The target is an ArsR family transcriptional regulator from Planctomycetia.

Target sequence: MTAAMSQPSEPSDVPGVDACASYLKALADPHRLQIIRALQQGAMSVSDIALLLELEIANASHHLRVLYHAQIVTTHKEGKFVYYDLNPAFLKSKAASSFDFGCCKFDLRNLE

Starting binder: SEDEELEREIERLRELVRLYRILVVGYQMYKAAVRNGEEGLAAILLKYAGTEEEYRRAKAEHDRLESEYIAAKNRRRARRRAANQ

Computed backbone of the complex, before any changes:
Amino acid sequence: MTAAMSQPSEPSDVPGVDACASYLKALADPHRLQIIRALQQGAMSVSDIALLLELEIANASHHLRVLYHAQIVTTHKEGKFVYYDLNPAFLKSKAASSFDFGCCKFDLRNLE
Amino acid sequence: SEDEELEREIERLRELVRLYRILVVGYQMYKAAVRNGEEGLAAILLKYAGTEEEYRRAKAEHDRLESEYIAAKNRRRARRRAANQ
Repeated sequence: MTAAMSQPSEPSDVPGVDACASYLKALADPHRLQIIRALQQGAMSVSDIALLLELEIANASHHLRVLYHAQIVTTHKEGKFVYYDLNPAFLKSKAASSFDFGCCKFDLRNLE
Repeated sequence: SEDEELEREIERLRELVRLYRILVVGYQMYKAAVRNGEEGLAAILLKYAGTEEEYRRAKAEHDRLESEYIAAKNRRRARRRAANQ
């Protein structure tokens, strides 16, 4: 039996089960889902997210780190602040309402 | 000095852009939370509730300030290049 496995090193490969599970685990938290919804509106720093969602800075920082390590968000510097933004690799269109991880799609109902 | 004044202007513009972005994002999330019946999130975001007219004004101000911020950073870049000649 020939196993046709997707390889992470291939440019257009669909992620395997382990990678898909990793993305889903990173999204499986109410605060992280709220953070994702905030970032759908624009890039924000840790302190902005903490202020918006009434979270402690350490809590917001922890959640953003989890999302970053799962590659769901990216970072850039602006002045002395680090801003987080949704990773465009998972947003397939100009008006994306869902994340496409290749192996699965995650749709947020509250878009638009 | 002119360089010190420019740096203070950039810092002020950065903070203003940041504050208006929070207002814009807060309004958008509030409207979505209400539309979707998310009572807990809507309560957290209630302080960003407002009229569409207020939102439109905040968005316009954000965009204007962001443009000014970018322009100020471009002036800083140009002055730093001139100083290296």

All structures and effects described here are computed, not measured, and real binding may differ.

## Round 1: Arg35 and Lys47

Changing the binder's arginine 35 to serine and lysine 47 to arginine leaves the predicted complex about as stable as before. Ser35 gives up hydrogen bonds to the backbone of target Asn110 and Glu112. Arg47, on helix 2, keeps the salt bridge to target Glu54 and adds a backbone hydrogen bond to Leu51. Loss and gain may cancel, and the starting design remains the parent sequence.

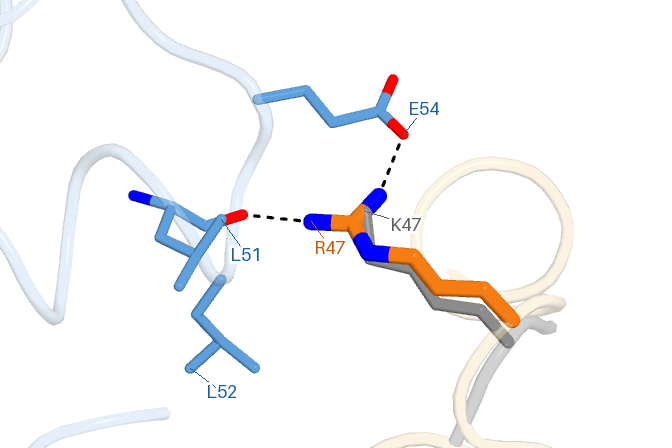
Lysine 47 to arginine beside target Leu51, Leu52 and Glu54, with the old side chain gray, the new orange and the target blue. Here and below, any dashes link polar atoms that lie close in one sampled model; only those that persist from model to model count as bonds in the text.

## Round 2: Val25 and Asn36

Were the binder to take on valine 25 to serine and asparagine 36 to valine, the predicted result would be a large loss of binding. No reliable pose emerges. In the parent sequence, Val25 on helix 1 nestles among target Ala38, Gln41, Met44 and Leu52, while Asn36 touches target Asn110. A small polar serine probably suits that largely nonpolar pocket poorly, though either change could be responsible.

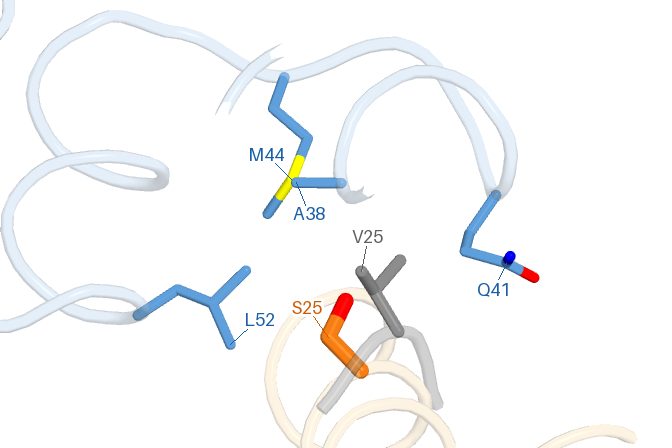
Valine 25 to serine, overlaid on the parent pose, with target Ala38, Gln41, Met44 and Leu52.

## Round 3: Val25 and Glu38

The variant with valine 25 to isoleucine and glutamate 38 to isoleucine loses predicted affinity. Ile25 stays in the pocket but no longer meets target Leu52. In the binder's loop, Ile38 trades a salt bridge with target Arg37 for contact with Glu112. Either a poorer fit or the missing charge could account for the loss.

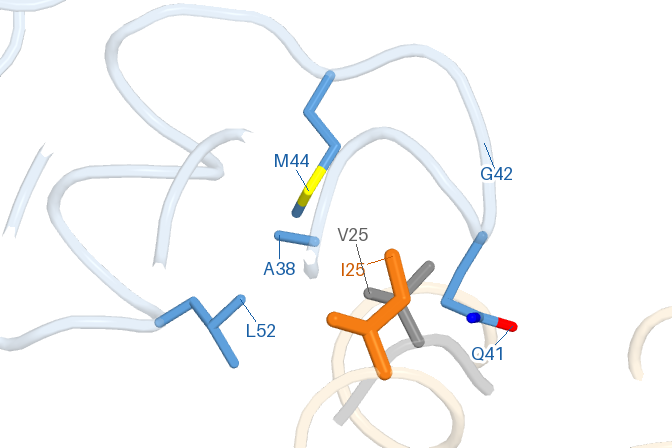
Valine 25 to isoleucine among target Ala38, Gln41, Met44 and Leu52.

## Round 4: Gln28 and Ala32

Changing glutamine 28 to isoleucine and alanine 32 to glutamate stabilizes the predicted complex. Ile28 rests against target Gln41, as glutamine did, but with a nonpolar surface. Ala32 only grazed target Arg37, whereas glutamate has the reach and charge to form a salt bridge. Binder Arg14 also gains contact with target Phe81. Both changes enter the parent sequence.

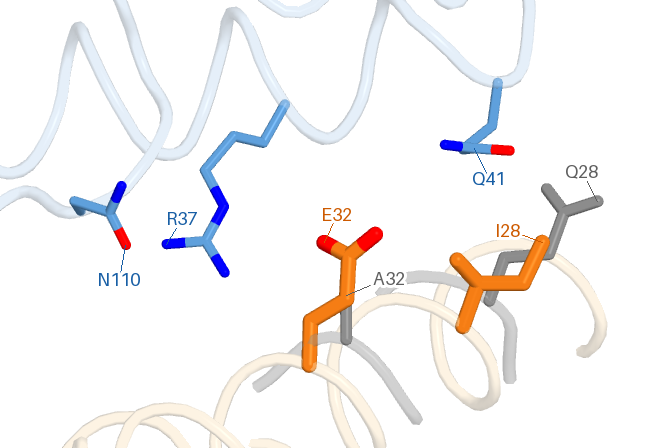
Alanine 32 to glutamate and glutamine 28 to isoleucine near target Arg37 and Gln41.

## Round 5: Met29 and Glu32

With methionine 29 to leucine and glutamate 32 to aspartate, the binder would be expected to bind about equally well. Leu29 keeps target Arg37 and exchanges Gln34 and Ala38 for Leu52. The shorter Asp32 loses its salt bridge, while binder Arg14 gains a hydrogen bond to target Tyr83. The bridge thus seems dispensable here, and the parent sequence stands.

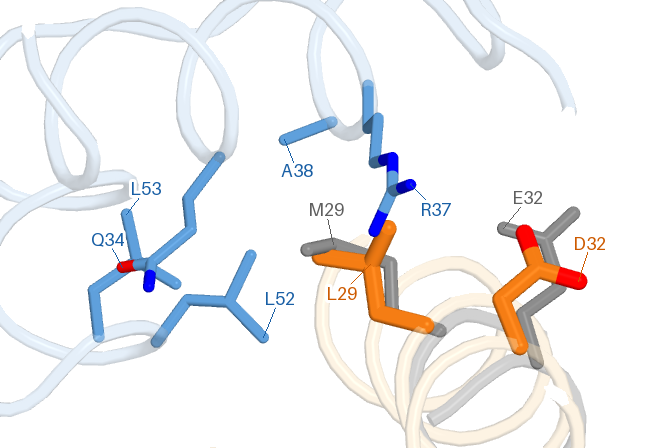
Methionine 29 to leucine and glutamate 32 to aspartate near target Gln34, Arg37, Ala38 and Leu52.

## Round 6: Arg18, Met29 and Ala33

Combining arginine 18 to histidine, methionine 29 to asparagine and alanine 33 to glutamate brings a steep loss of predicted affinity. The model cannot place this binder with confidence. The changes threaten Arg18's salt bridge to target Asp48 and Met29's packing against target Gln34, Arg37 and Ala38; Ala33 had little contact to lose. Since leucine was tolerated at 29, asparagine's polarity is one suspect.

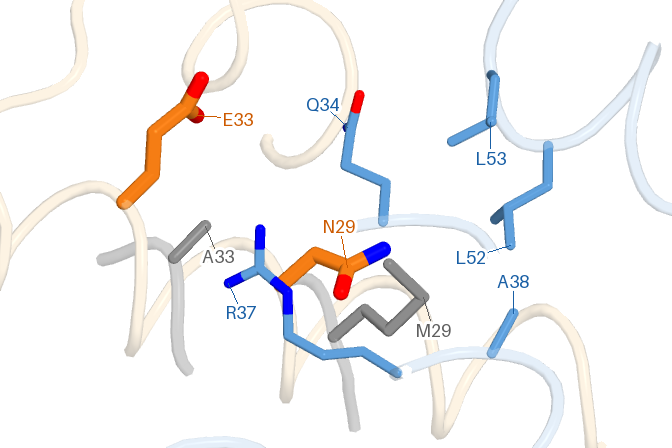
Methionine 29 to asparagine and alanine 33 to glutamate near target Gln34, Arg37 and Ala38.

## Round 7: Arg14 and Ile22

Changing arginine 14 to histidine and isoleucine 22 to phenylalanine strongly destabilizes the predicted complex. The binder finds no dependable pose. Arg14 had lain against target Phe81, and Ile22 against target Asp48. Histidine may lack the reach, or phenylalanine may crowd the surface.

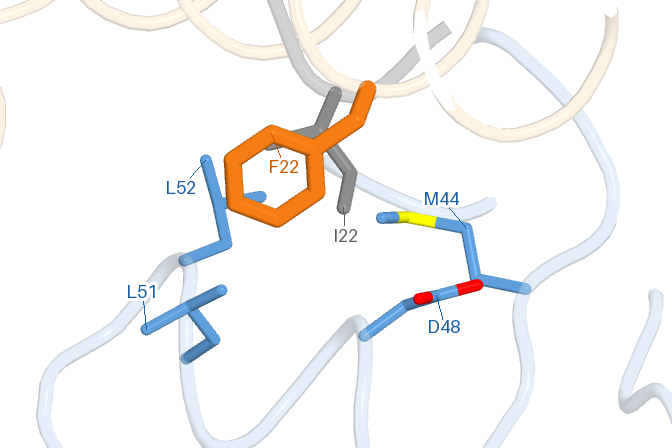
Isoleucine 22 to phenylalanine near target Met44, Asp48, Leu51 and Leu52.

## Round 8: Leu41 and Leu45

Were helix 2 to take on leucine 41 to valine and leucine 45 to phenylalanine, predicted binding would weaken. The shorter Val41 nearly loses touch with target Gln34. Phe45 keeps target Leu52 and adds Leu53, but this wider hydrophobic contact does not rescue the pair.

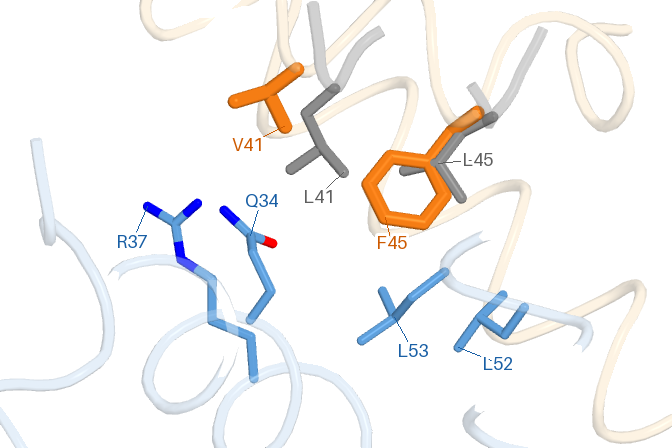
Leucine 45 to phenylalanine and leucine 41 to valine near target Gln34, Leu52 and Leu53.

## Round 9: Arg14, Ala33 and Ile44

The variant with arginine 14 to asparagine, alanine 33 to tryptophan and isoleucine 44 to phenylalanine shows a large predicted affinity loss. Asn14 only brushes target Phe81 and Tyr83, and Trp33 finds no lasting partner. Phe44 retains target Leu53 but swaps Glu54 for Gln34. The added aromatic bulk appears to buy little.

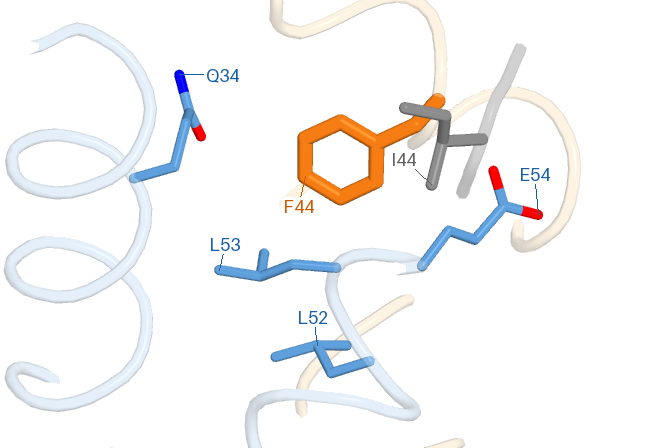
Isoleucine 44 to phenylalanine near target Gln34, Leu53 and Glu54.

## Round 10: Gly50, Ala58 and Asn74

Changing glycine 50 to valine, alanine 58 to asparagine and asparagine 74 to alanine stabilizes the predicted complex. Position 50 lies in a loop and the others on helix 3. None touches the target consistently before or after, so contacts do not explain the gain. All three join the parent sequence.

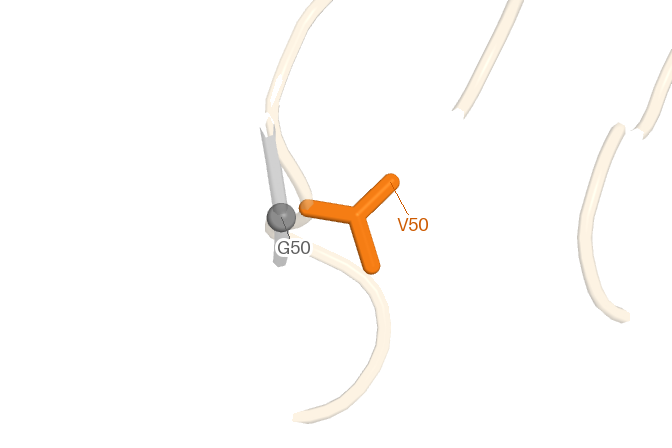
Glycine 50 to valine, with no target residue close enough to draw.

## Round 11: Arg14, Arg35 and Leu41

Were the binder to adopt arginine 14 to glutamate, arginine 35 to tyrosine and leucine 41 to phenylalanine, predicted binding would hardly shift. Glu14 keeps target Phe81 and hydrogen-bonds to Tyr83, so positive charge seems inessential there. Position 35 remains without a partner. Phe41 extends from target Gln34 to Arg37 and Leu53, and binder Arg18 gains a hydrogen bond to target Ser47. However, binder Arg21, Met29 and Leu45 each lose packing. The parent sequence is retained.

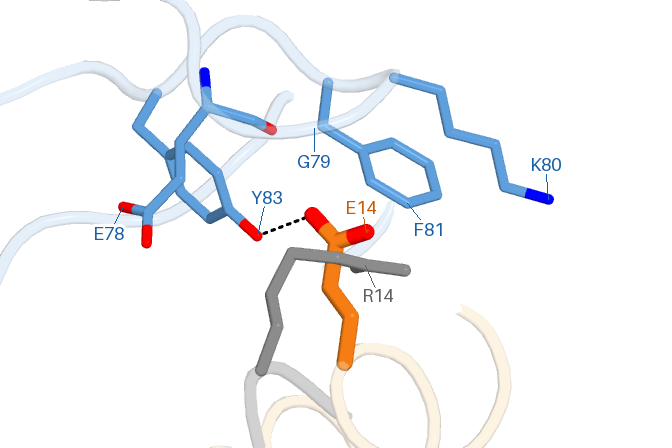
Arginine 14 to glutamate beside target Phe81 and Tyr83.

## Round 12: Ile28 and Ile44

Pairing isoleucine 28 to glutamate with isoleucine 44 to threonine sharply lowers predicted affinity. Glu28 scarcely reaches target Gln41, although Thr44 still meets target Leu53 and Glu54. Binder Arg21 and Val25 also lose packing against target Gly42 and Leu52, respectively. Making both positions polar plausibly loosens the wider interface.

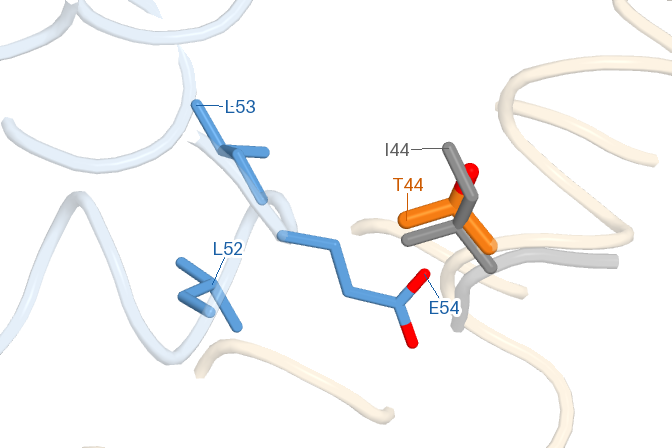
Isoleucine 44 to threonine beside target Leu52, Leu53 and Glu54.

## Round 13: Arg18 and Glu53

Changing arginine 18 to tyrosine and glutamate 53 to alanine stabilizes the predicted complex. Position 18 abandons its salt bridge with target Asp48 for the target's strands, where tyrosine packs against Glu78 and Tyr83 and hydrogen-bonds to Glu78. A ring bearing a hydroxyl suits this mixed aromatic and acidic patch. Binder position 53 has no steady contact in either form, though it may contribute indirectly. Both changes are carried forward.

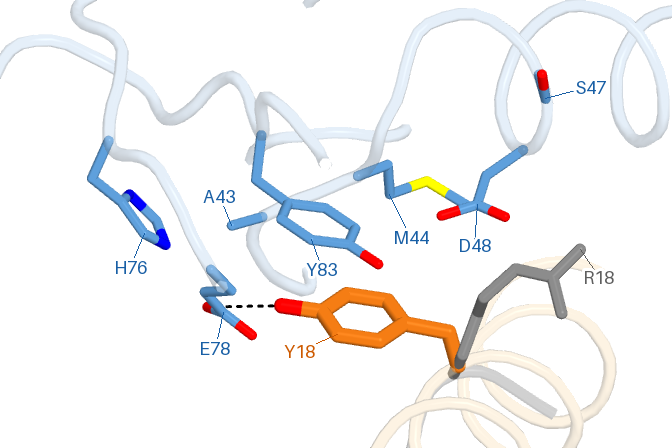
Arginine 18 to tyrosine near target Asp48, Glu78 and Tyr83.

## Round 14: Arg14, Ile22 and Tyr69

With arginine 14 to glutamate, isoleucine 22 to tyrosine and tyrosine 69 to glutamate, the binder would be expected to bind far more weakly. No convincing pose results. Glu14 was tolerated earlier, which directs suspicion to the others. Position 22 again puts a ring by target Asp48, and Glu69 replaces a hydrogen-bonding partner of target Glu78 with a like charge.

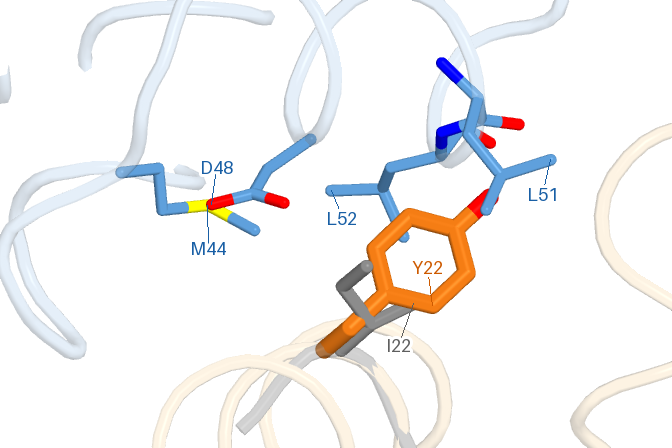
Isoleucine 22 to tyrosine, overlaid on the parent pose, with target Met44, Asp48, Leu51 and Leu52.

## Round 15: Arg14 and Ala33

The variant with arginine 14 to leucine and alanine 33 to glutamine suffers a large predicted affinity loss. Leu14 touches target Glu78, giving up Phe81 and a hydrogen bond to Tyr83 that its side chain cannot make. Gln33 has no stable partner, and binder Glu38 loses its salt bridge to target Arg37. Both sites may contribute.

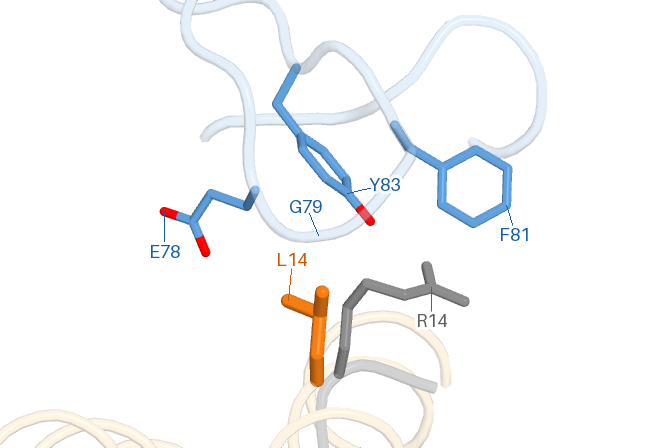
Arginine 14 to leucine near target Glu78, Phe81 and Tyr83.

## Round 16: Glu5, Tyr18 and Tyr48

Changing glutamate 5 to alanine, tyrosine 18 to arginine and tyrosine 48 to phenylalanine destabilizes the predicted complex. Position 5 stays out of contact, and Phe48 preserves packing against target Leu52. Arg18 returns to target Asp48, while binder Arg14 loses target Phe81 and Tyr83. This suggests, without proving, that Tyr18 helps seat helix 1 against the strands.

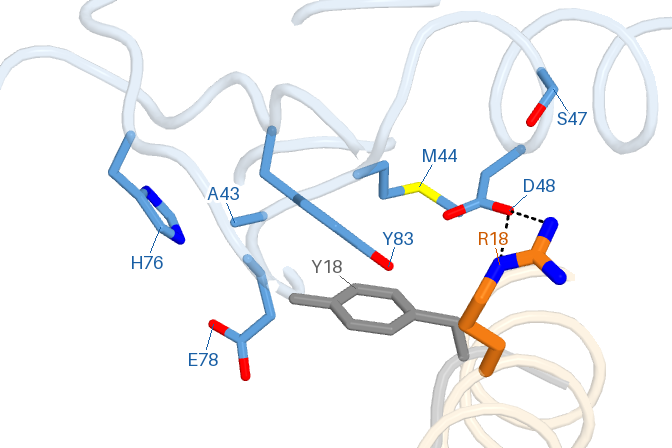
Tyrosine 18 to arginine near target Asp48, Glu78 and Tyr83.

## What the predictions favor

The best design comes from round 13 and includes the changes from rounds 4 and 10. Its modelled interface is confident, and its predicted binding far exceeds the starting design's.

Final binder: SEDEELEREIERLRELVYLYRILVVGYIMYKEAVRNGEEGLAAILLKYAVTEAEYRRNKAEHDRLESEYIAAKARRRARRRAANQ

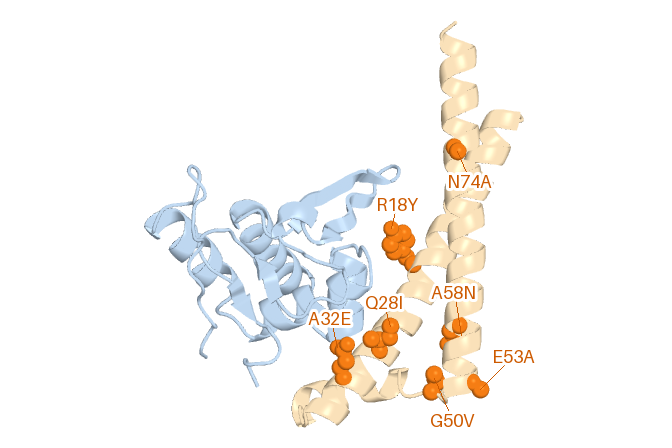
The final complex, with the target pale blue, the binder pale orange and changed side chains as orange spheres.

Against the target's helices, the predictions favor nonpolar binder side chains: Ile22, Val25, Ile28 and methionine or leucine at 29 on helix 1, with Leu41, Ile44, Leu45 and Tyr48's ring on helix 2. Against its strands, they favor Tyr18 and Tyr69 at target Glu78, and a long polar residue at binder position 14 that reaches target Phe81 and Tyr83. Complementary charges complete the interface: binder Glu32 and Glu38 pair with target Arg37, Lys47 with target Glu54, and Lys73 with target Glu78.

The predictions argue against aromatic rings at binder position 22, replacing Val25, enlarging Ala33, and serine, asparagine, glutamate or threonine at 25, 29, 28 or 44, respectively. Each was tested alongside other changes, so these cautions remain inferences.